The starting design was a 79-residue minibinder modelled against the bacterial endoribonuclease YbeY.

Target sequence: MLEIDNQTPLESDFLLLEKIANVLAPTQIIELVLVSDETIREINKDLRGCDYATDVLSFPLEAIPHTPLGSVVINAPLAQTNALKLGHSLENEIALLFIHGVLHLLGYDHEKDKGEQRQKESELIKAFNLPLSLIERTQD

Starting binder sequence: MNARVILPDGSEHRGLLLGAKDMTLFIYIRKDDSEFMRKAALVYETGKIANRKYLEHTMKAEILSIDDTTVELKIIEIQ

Co-folded model of the target and the binder:
């Protein structure tokens, strides 16, 4: 299940993201927040000490009653810039960032695994018919 | 941001849920709502009870700590 808080002028039905969420977390609620460059920069600086507008942040939660699996925060303007630069749709770029963020909510950690997160991302990119060039876009 | 915190005077903030452990929630407070932070600090200092809302559920909560960016809430009653 997906709950969306879109704080940007982006217009979309987000059906692809809902399908992805239902595959990865069929019994859990995921909170998706779309924000501006400025908003994610403030969050990243305040919480991580990093004063730059990153592309995605993830906040996994322990399971307690009436609490989502976690939150994924996406920089929508940066996703639009990158989609244009790389020649694919904004929807595809957001889907990549969302997959990456949700895998972090599920406990994947590419810095400590043996490539398991990257392999799972590749499988999902293929399963949802996303451009294979997206596989090279992933970062921590 | 759908981490909803309601103070006793009815003030509401929609923050970002950063963590949840042992019925305790950590919520990022947006910097554009400094009046909420001031009121929340008063609620903390006086020991009054706040609420958290999630979907159809209302939960009583105690403010355990406040810093410049984060409120820590302990859920003490679930309806």
């Amino acid at each position: 299940m997906l709950e969306i808080d879109n704080q940007t002028p982006l217009e979309s039905d987000f059906l692809l993201l809902e399908k992805i969420a239902n595959v990865l977390a069929p019994t859990q609620i995921i909170e998706l927040v779309l924000v501006s460059d400025e908003t994610i920069r403030e969050i990243n600086k305040d919480l991580r000490g990093c004063d730059y507008a990153t592309d995605v942040l993830s906040f996994p939660l322990e399971a307690i009653p009436h609490t989502p699996l976690g939150s994924v925060v996406i920089n929508a303007p940066l996703a639009q810039t990158n989609a244009l630069k790389l020649g694919h749709s904004l929807e595809n770029e957001i889907a990549l960032l969302f997959i990456h963020g949700v895998l972090h909510l599920l406990g994947y950690d590419h810095e400590k695994d043996k490539g398991e997160q990257r392999q799972k991302e590749s499988e999902l990119i293929k399963a949802f018919n996303l451009p294979l060039s997206l596989i090279e876009r992933t970062q921590d | 941001m759908n981490a909803r915190v309601i103070l006793p005077d009815g003030s509401e903030h929609r923050g970002l849920l950063l963590g949840a452990k042992d019925m305790t929630l950590f919520i990022y407070i947006r910097k554009d709502d400094s009046e909420f932070m001031r009121k929340a600090a008063l609620v903390y200092e006086t020991g009054k009870i706040a609420n958290r809302k999630y979907l159809e559920h209302t939960m009583k909560a105690e403010i355990l700590s406040i810093d410049d960016t984060t409120v820590e809430l302990k859920i003490i009653e679930i309806q």

The binder's third strand lay across a hydrophobic patch of the target. Its L16 touched target F59 and V73, L17 touched L61 and P68, and L18 touched L47 and F59, while A20 made a backbone hydrogen bond with target E62. On one flank, binder Y28 and K31 met the target helix carrying D46. On the other, binder Y54, H57 and M59 gathered around H66 in a target loop. All structures and binding outcomes described here were computed, with no experimental measurement behind them. Each design was compared with the parent sequence, meaning the best one found up to that point.

The first design combined L18->F, K31->S and H57->Y. L18 had rested on target L47 and F59, the loop residue K31 had formed a salt bridge with target D46, and H57, on the sixth strand, had leaned against target H66. For these mutations, the predicted binding verdict was strongly unfavorable. The binder could no longer be placed reliably. Losing the salt bridge or enlarging either ring-contacting side chain might have been responsible, but the effects could not be separated.

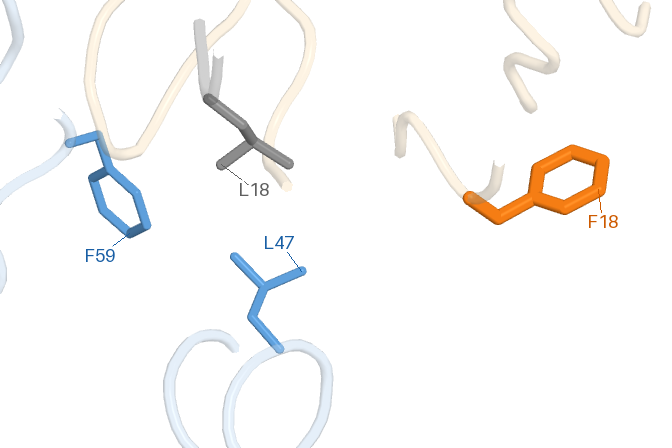
L18->F is superimposed on the parent's pose, with the old side chain in gray, the new one in orange, and target L47 and F59 in blue. The close-ups each come from a single predicted structure, whose polar contacts are dashed; the text goes by what most predictions agree on, which may be fewer bonds.

The next design paired N2->K with Y28->K. N2, in the amino-terminal loop, had made a backbone hydrogen bond to target E31. Y28, on the fourth strand, had covered target I43, D46 and L47 and hydrogen-bonded to D46. Under these mutations, the interface was predicted to become much weaker, and no dependable complex emerged. Lysine might seem suited to an acidic neighborhood, but it lacks the broad ring that tyrosine lays against a helix. That loss was a plausible cause, although it was not tested alone.

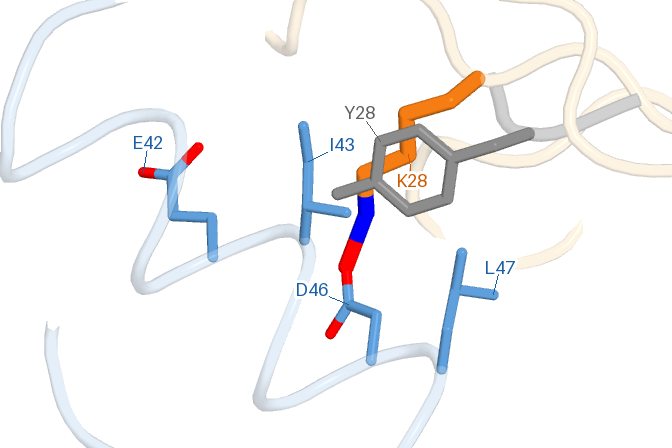
Y28->K is shown beside target E42, I43, D46 and L47.

The third design carried L18->I, at the contact with target L47 and F59, and I66->V, at a sixth-strand position with no lasting target contact. The pair seemed to enhance predicted affinity. I18 kept both partners, binder L17 gained a backbone hydrogen bond to target S71, and binder L55 reached target E3. Meanwhile binder R52 and Y54 lost their contacts with target H66, and binder D22 approached the like-charged target E62. Isoleucine branches close to the backbone and favors strands, so it may have settled the binding strand, but I66->V could also have contributed. Both mutations entered the parent sequence.

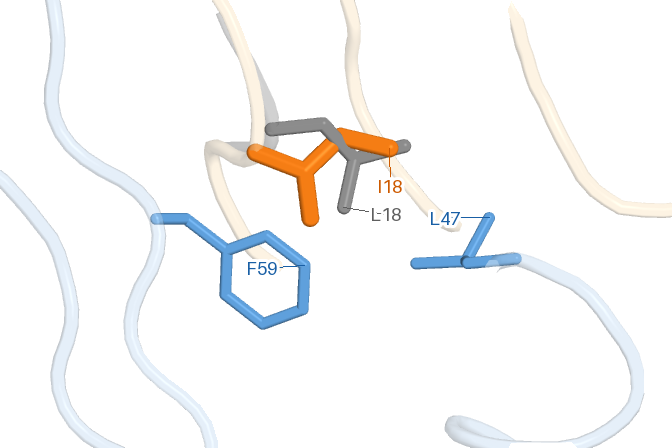
L18->I is shown with target L47 and F59.

L55->M and M59->Q followed. L55, in a loop, had touched target E3, and M59, on the sixth strand, had touched target H66. The computed estimate was that the pair greatly diminished binding, leaving no well-defined arrangement of the two proteins. Glutamine is about as long as methionine but much more polar, and it may have made a poorer surface for the histidine ring. The share due to L55->M remained unknown.

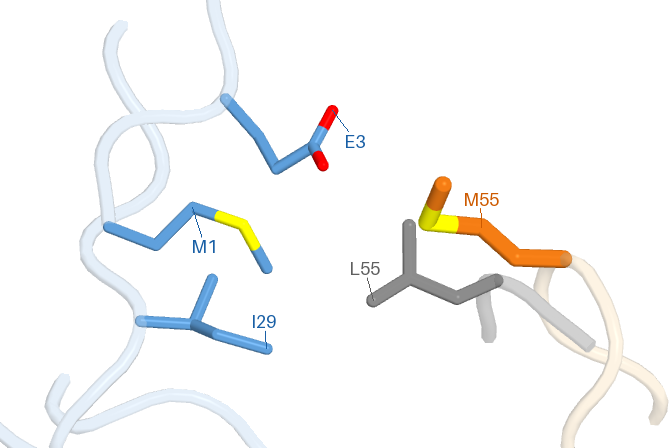
L55->M is superimposed on the parent's pose near target M1, E3 and I29.

Another design introduced H13->K on the second strand, L42->I in the helix and T58->I on the sixth strand. None of the original residues had consistently touched the target. The combination was predicted to be highly unfavorable for binding, and the binder's position became uncertain. Interface contacts did not explain this. One possibility was a disturbance of the binder's own fold, since isoleucine suits a helix less well than leucine does.

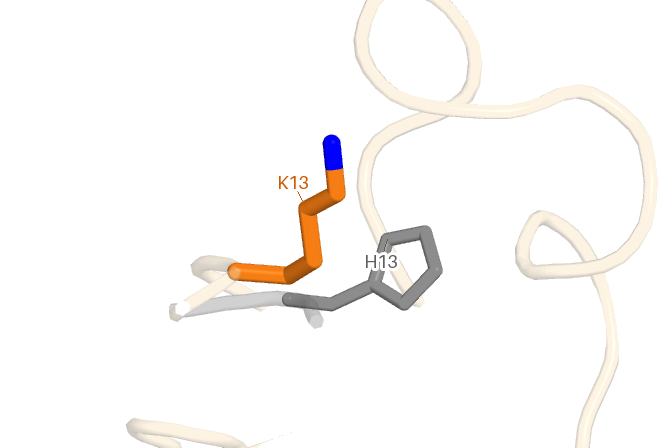
H13->K is superimposed on the parent's pose, with no target residue near enough to draw.

L16->A was then tried alone. In the parent sequence, this third-strand leucine had contacted target F59, S71 and V73. The variant's modelled grip on the target loosened sharply, and no convincing binding mode remained. Alanine's methyl group probably could not reach across this largely hydrophobic part of the target's sheet, leaving bare the surface that leucine had buried.

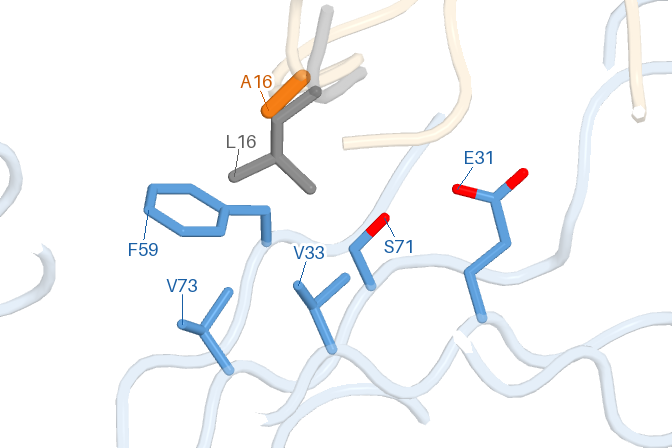
L16->A is shown with target E31, V33, F59, S71 and V73.

The seventh design made the single mutation H57->S. In the parent, H57 had both pressed against target H66 and hydrogen-bonded to it. Here the computed verdict on binding was strongly unfavorable, with no trustworthy placement of the binder. Serine can form hydrogen bonds, but it probably lacked the reach and flat surface needed to meet the target's ring.

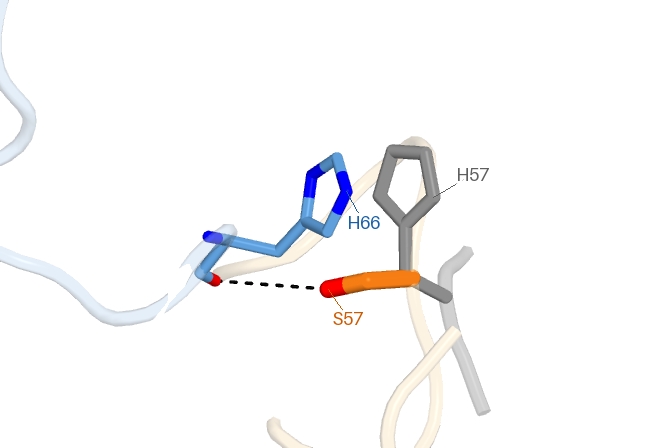
H57->S is shown next to target H66.

A20->R, Y54->S and H57->Q came together. A20 had nestled against target L61 and I64 while pairing with the backbone of E62. Y54, on the fifth strand, had touched target P68, and H57 had engaged target H66. With these mutations, the interface was expected to become far weaker. R20 hydrogen-bonded to target T67 in place of alanine's contacts, S54 only grazed target E3, and Q57 found no stable partner. Binder L17, K21 and M23 also lost contacts along the target loop, although N2 gained contacts with target E31 and R14 formed a salt bridge with target D5. The new polar interactions apparently could not repay the lost packing and backbone pairing.

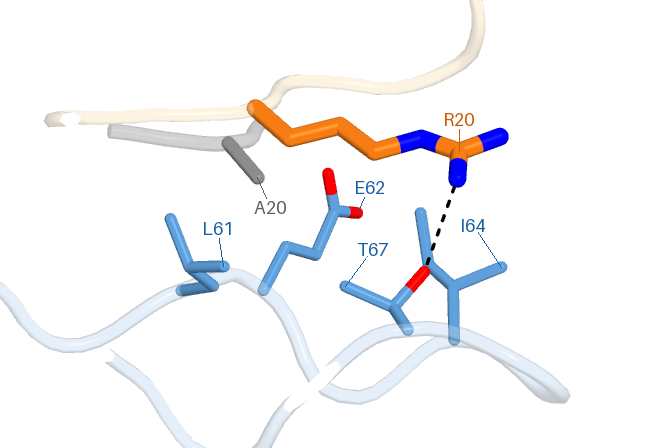
A20->R is shown among target L61, E62, I64 and T67.

Next came K21->Y, at a third-strand residue that had lain against target E62. This mutation seemed to diminish predicted affinity severely, and the complex could not be modelled with confidence. A flexible, positively charged lysine probably suited the glutamate better than a neutral ring did, particularly with the binder's acidic D22 close by.

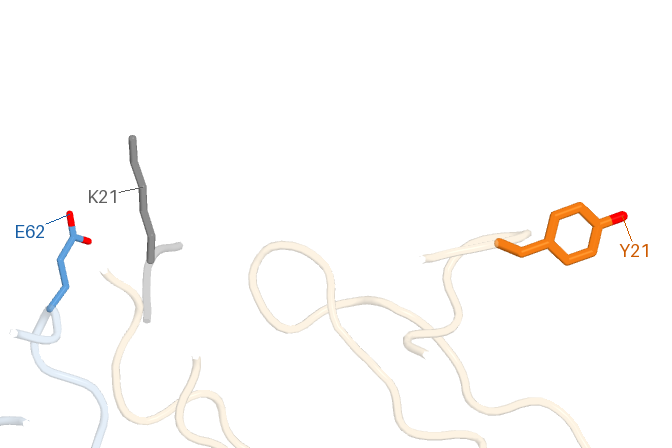
K21->Y is superimposed on the parent's pose beside target E62.

H57->N offered another replacement for the histidine facing target H66. The calculation estimated that it greatly reduced binding, and no reliable bound structure was obtained. Asparagine can mimic some of histidine's hydrogen bonding, so this result, together with the serine result, suggested that the ring's shape and packing mattered more than polarity alone.

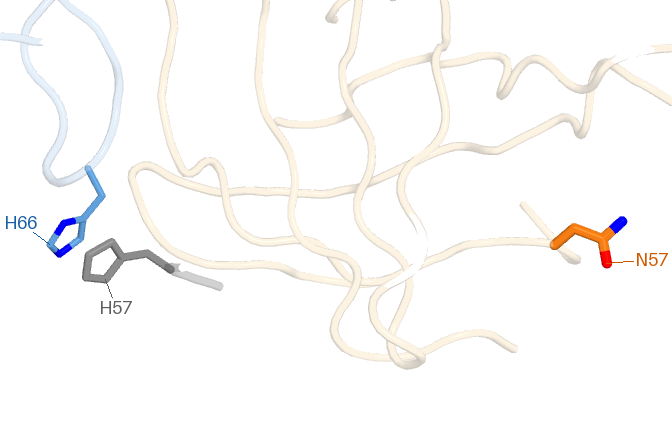
H57->N is superimposed on the parent's pose next to target H66.

The eleventh design combined H13->K on the second strand, K53->E on the fifth and D67->T in a loop, all at positions without a persistent target contact. The set was predicted to be favorable for binding. The new residues also stayed clear of the target, but binder M1 gained packing against target V33, and N2 added packing and a hydrogen bond with target E31. The benefit was presumably indirect and could not be assigned to one mutation. All three joined the parent sequence. Because K13 was tolerated here, L42->I or T58->I became the likelier cause of the earlier loss.

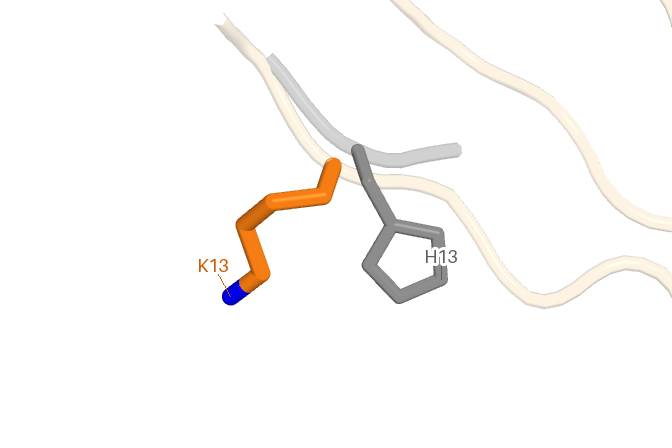
H13->K is shown with no target residue within drawing distance.

L16->Q, A20->V and K21->Y then altered the third strand. L16 had covered target F59, S71 and V73, A20 had met target L61 and the backbone of E62, and K21 had touched E62. This variant's predicted grip loosened greatly. The binder shifted, and its amino terminus gave up contacts with target D5 and V33 for new ones. V20 kept the backbone hydrogen bond and Y21 still touched target E62, but Q16 merely brushed target E31 and V33. Loss of the leucine was a likely contributor, in keeping with L16->A, although K21->Y had also been damaging alone.

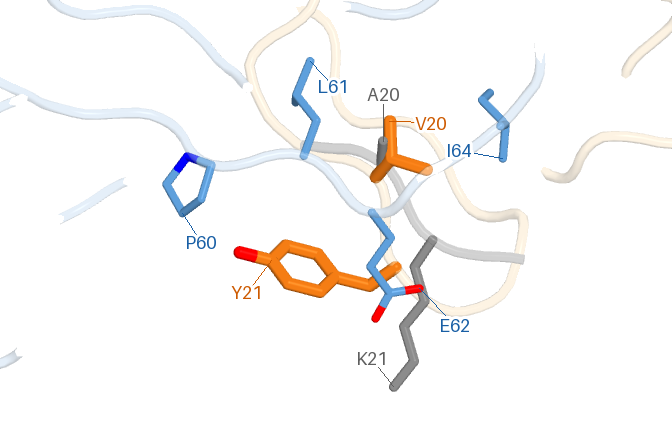
A20->V and K21->Y are shown with target P60, L61, E62 and I64.

I18->V removed one carbon from the side chain resting on target L47 and F59. It seemed to leave computed affinity about intact. Valine reached both residues, which suggested that a smaller branched hydrophobic group was sufficient. The parent sequence kept isoleucine.

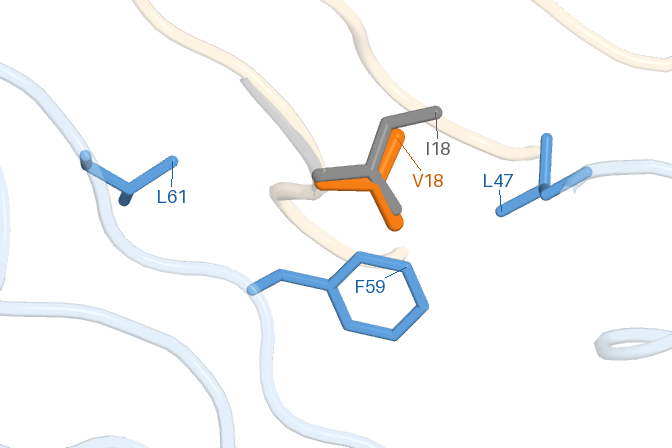
I18->V is shown with target L47, F59 and L61.

R52->F replaced a fifth-strand arginine that, in the current parent, had hydrogen-bonded to target T67 and the backbone of H66. The model estimated that this mutation boosted binding. F52 made only glancing contact with target T67, while binder H57 lost its hydrogen bond to target H66 and M59 lost contact with target P65. These contacts did not account for the gain. Phenylalanine may have stabilized the strand or avoided the cost of partly burying a charge. R52->F was carried forward.

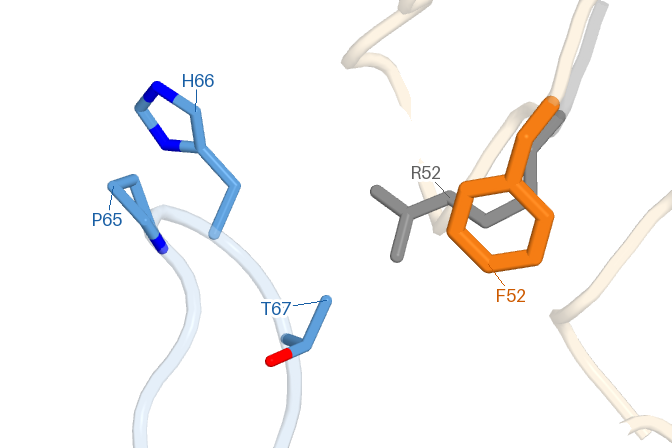
R52->F is shown near target P65, H66 and T67.

The following design contained E53->K on the fifth strand, S65->K on the sixth and T67->S in a loop. None of these binder positions had held a regular target contact. The combination was predicted to be roughly neutral for binding and was not retained. The new side chains remained off the interface, although binder A20 gained packing with target E62, and L25 with target T67. Restoring K53 at no evident cost suggested that glutamate there was not essential.

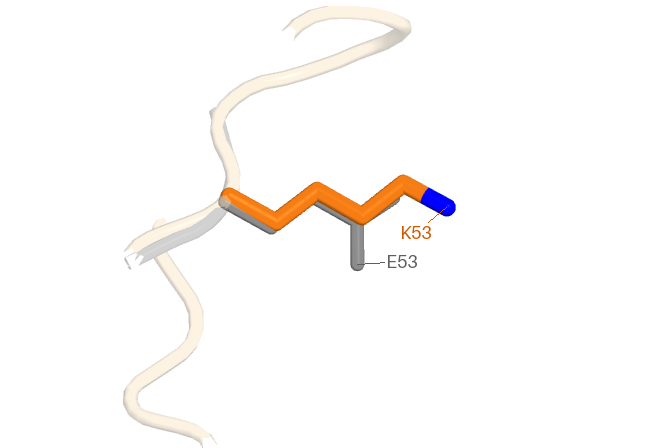
E53->K is shown with no target residue close enough to include.

I18->Y placed an aromatic side chain where isoleucine had met target L47 and F59. The variant's modelled grip neither tightened nor loosened appreciably, and the parent sequence stood. Y18 kept both contacts, and binder L16 additionally reached target I43. The site evidently had room for a ring, so the first design's loss more probably involved K31->S or H57->Y than the bulk of L18->F.

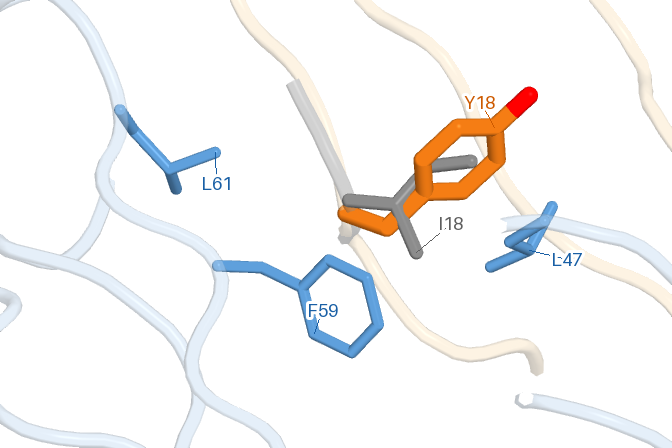
I18->Y is shown with target L47, F59 and L61.

The best design overall was the one produced by R52->F, which also carried H13->K, L18->I, K53->E, I66->V and D67->T. It was predicted to bind far better than the starting design, and its interface was modelled with confidence.

Final binder sequence: MNARVILPDGSEKRGLLIGAKDMTLFIYIRKDDSEFMRKAALVYETGKIANFEYLEHTMKAEILSVTDTTVELKIIEIQ

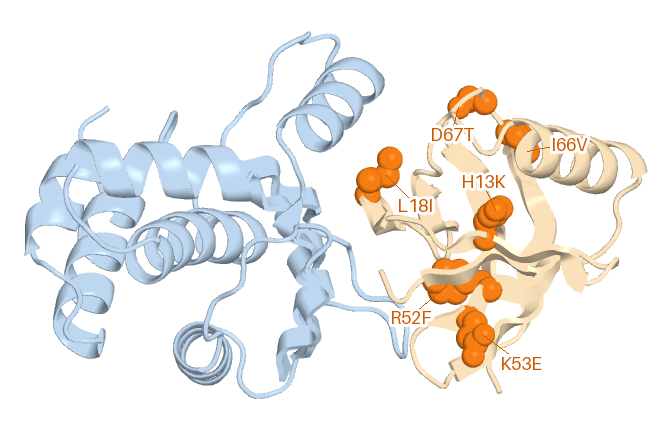
The final complex is shown with the target in pale blue, the binder in pale orange and the side chains that differ from the start as orange spheres.

Taken together, the predictions favored a binder that laid a hydrophobic strand over target L47, F59, L61 and V73. Binder position 16 was best kept as leucine, alongside L17, whereas position 18 accepted isoleucine, valine or tyrosine. Further along, the favored designs kept a small A20 paired with the backbone of target E62 and a lysine at position 21 beside that glutamate. On the flanks, they retained H57 and M59 against target H66, Y54 against target P68, and Y28 and K31 against the helix bearing target D46. Of those flanking residues, only H57 was tested alone. Phenylalanine was preferred to arginine at binder position 52, despite making fewer contacts.

The predictions argued against shortening L16, replacing K21 with tyrosine or exchanging H57 for a smaller polar residue. Less directly, they disfavored trading hydrophobic or aromatic packing for polar contacts. Positions away from the interface also called for care, since mutations there accompanied both a gain and a large loss in predicted binding.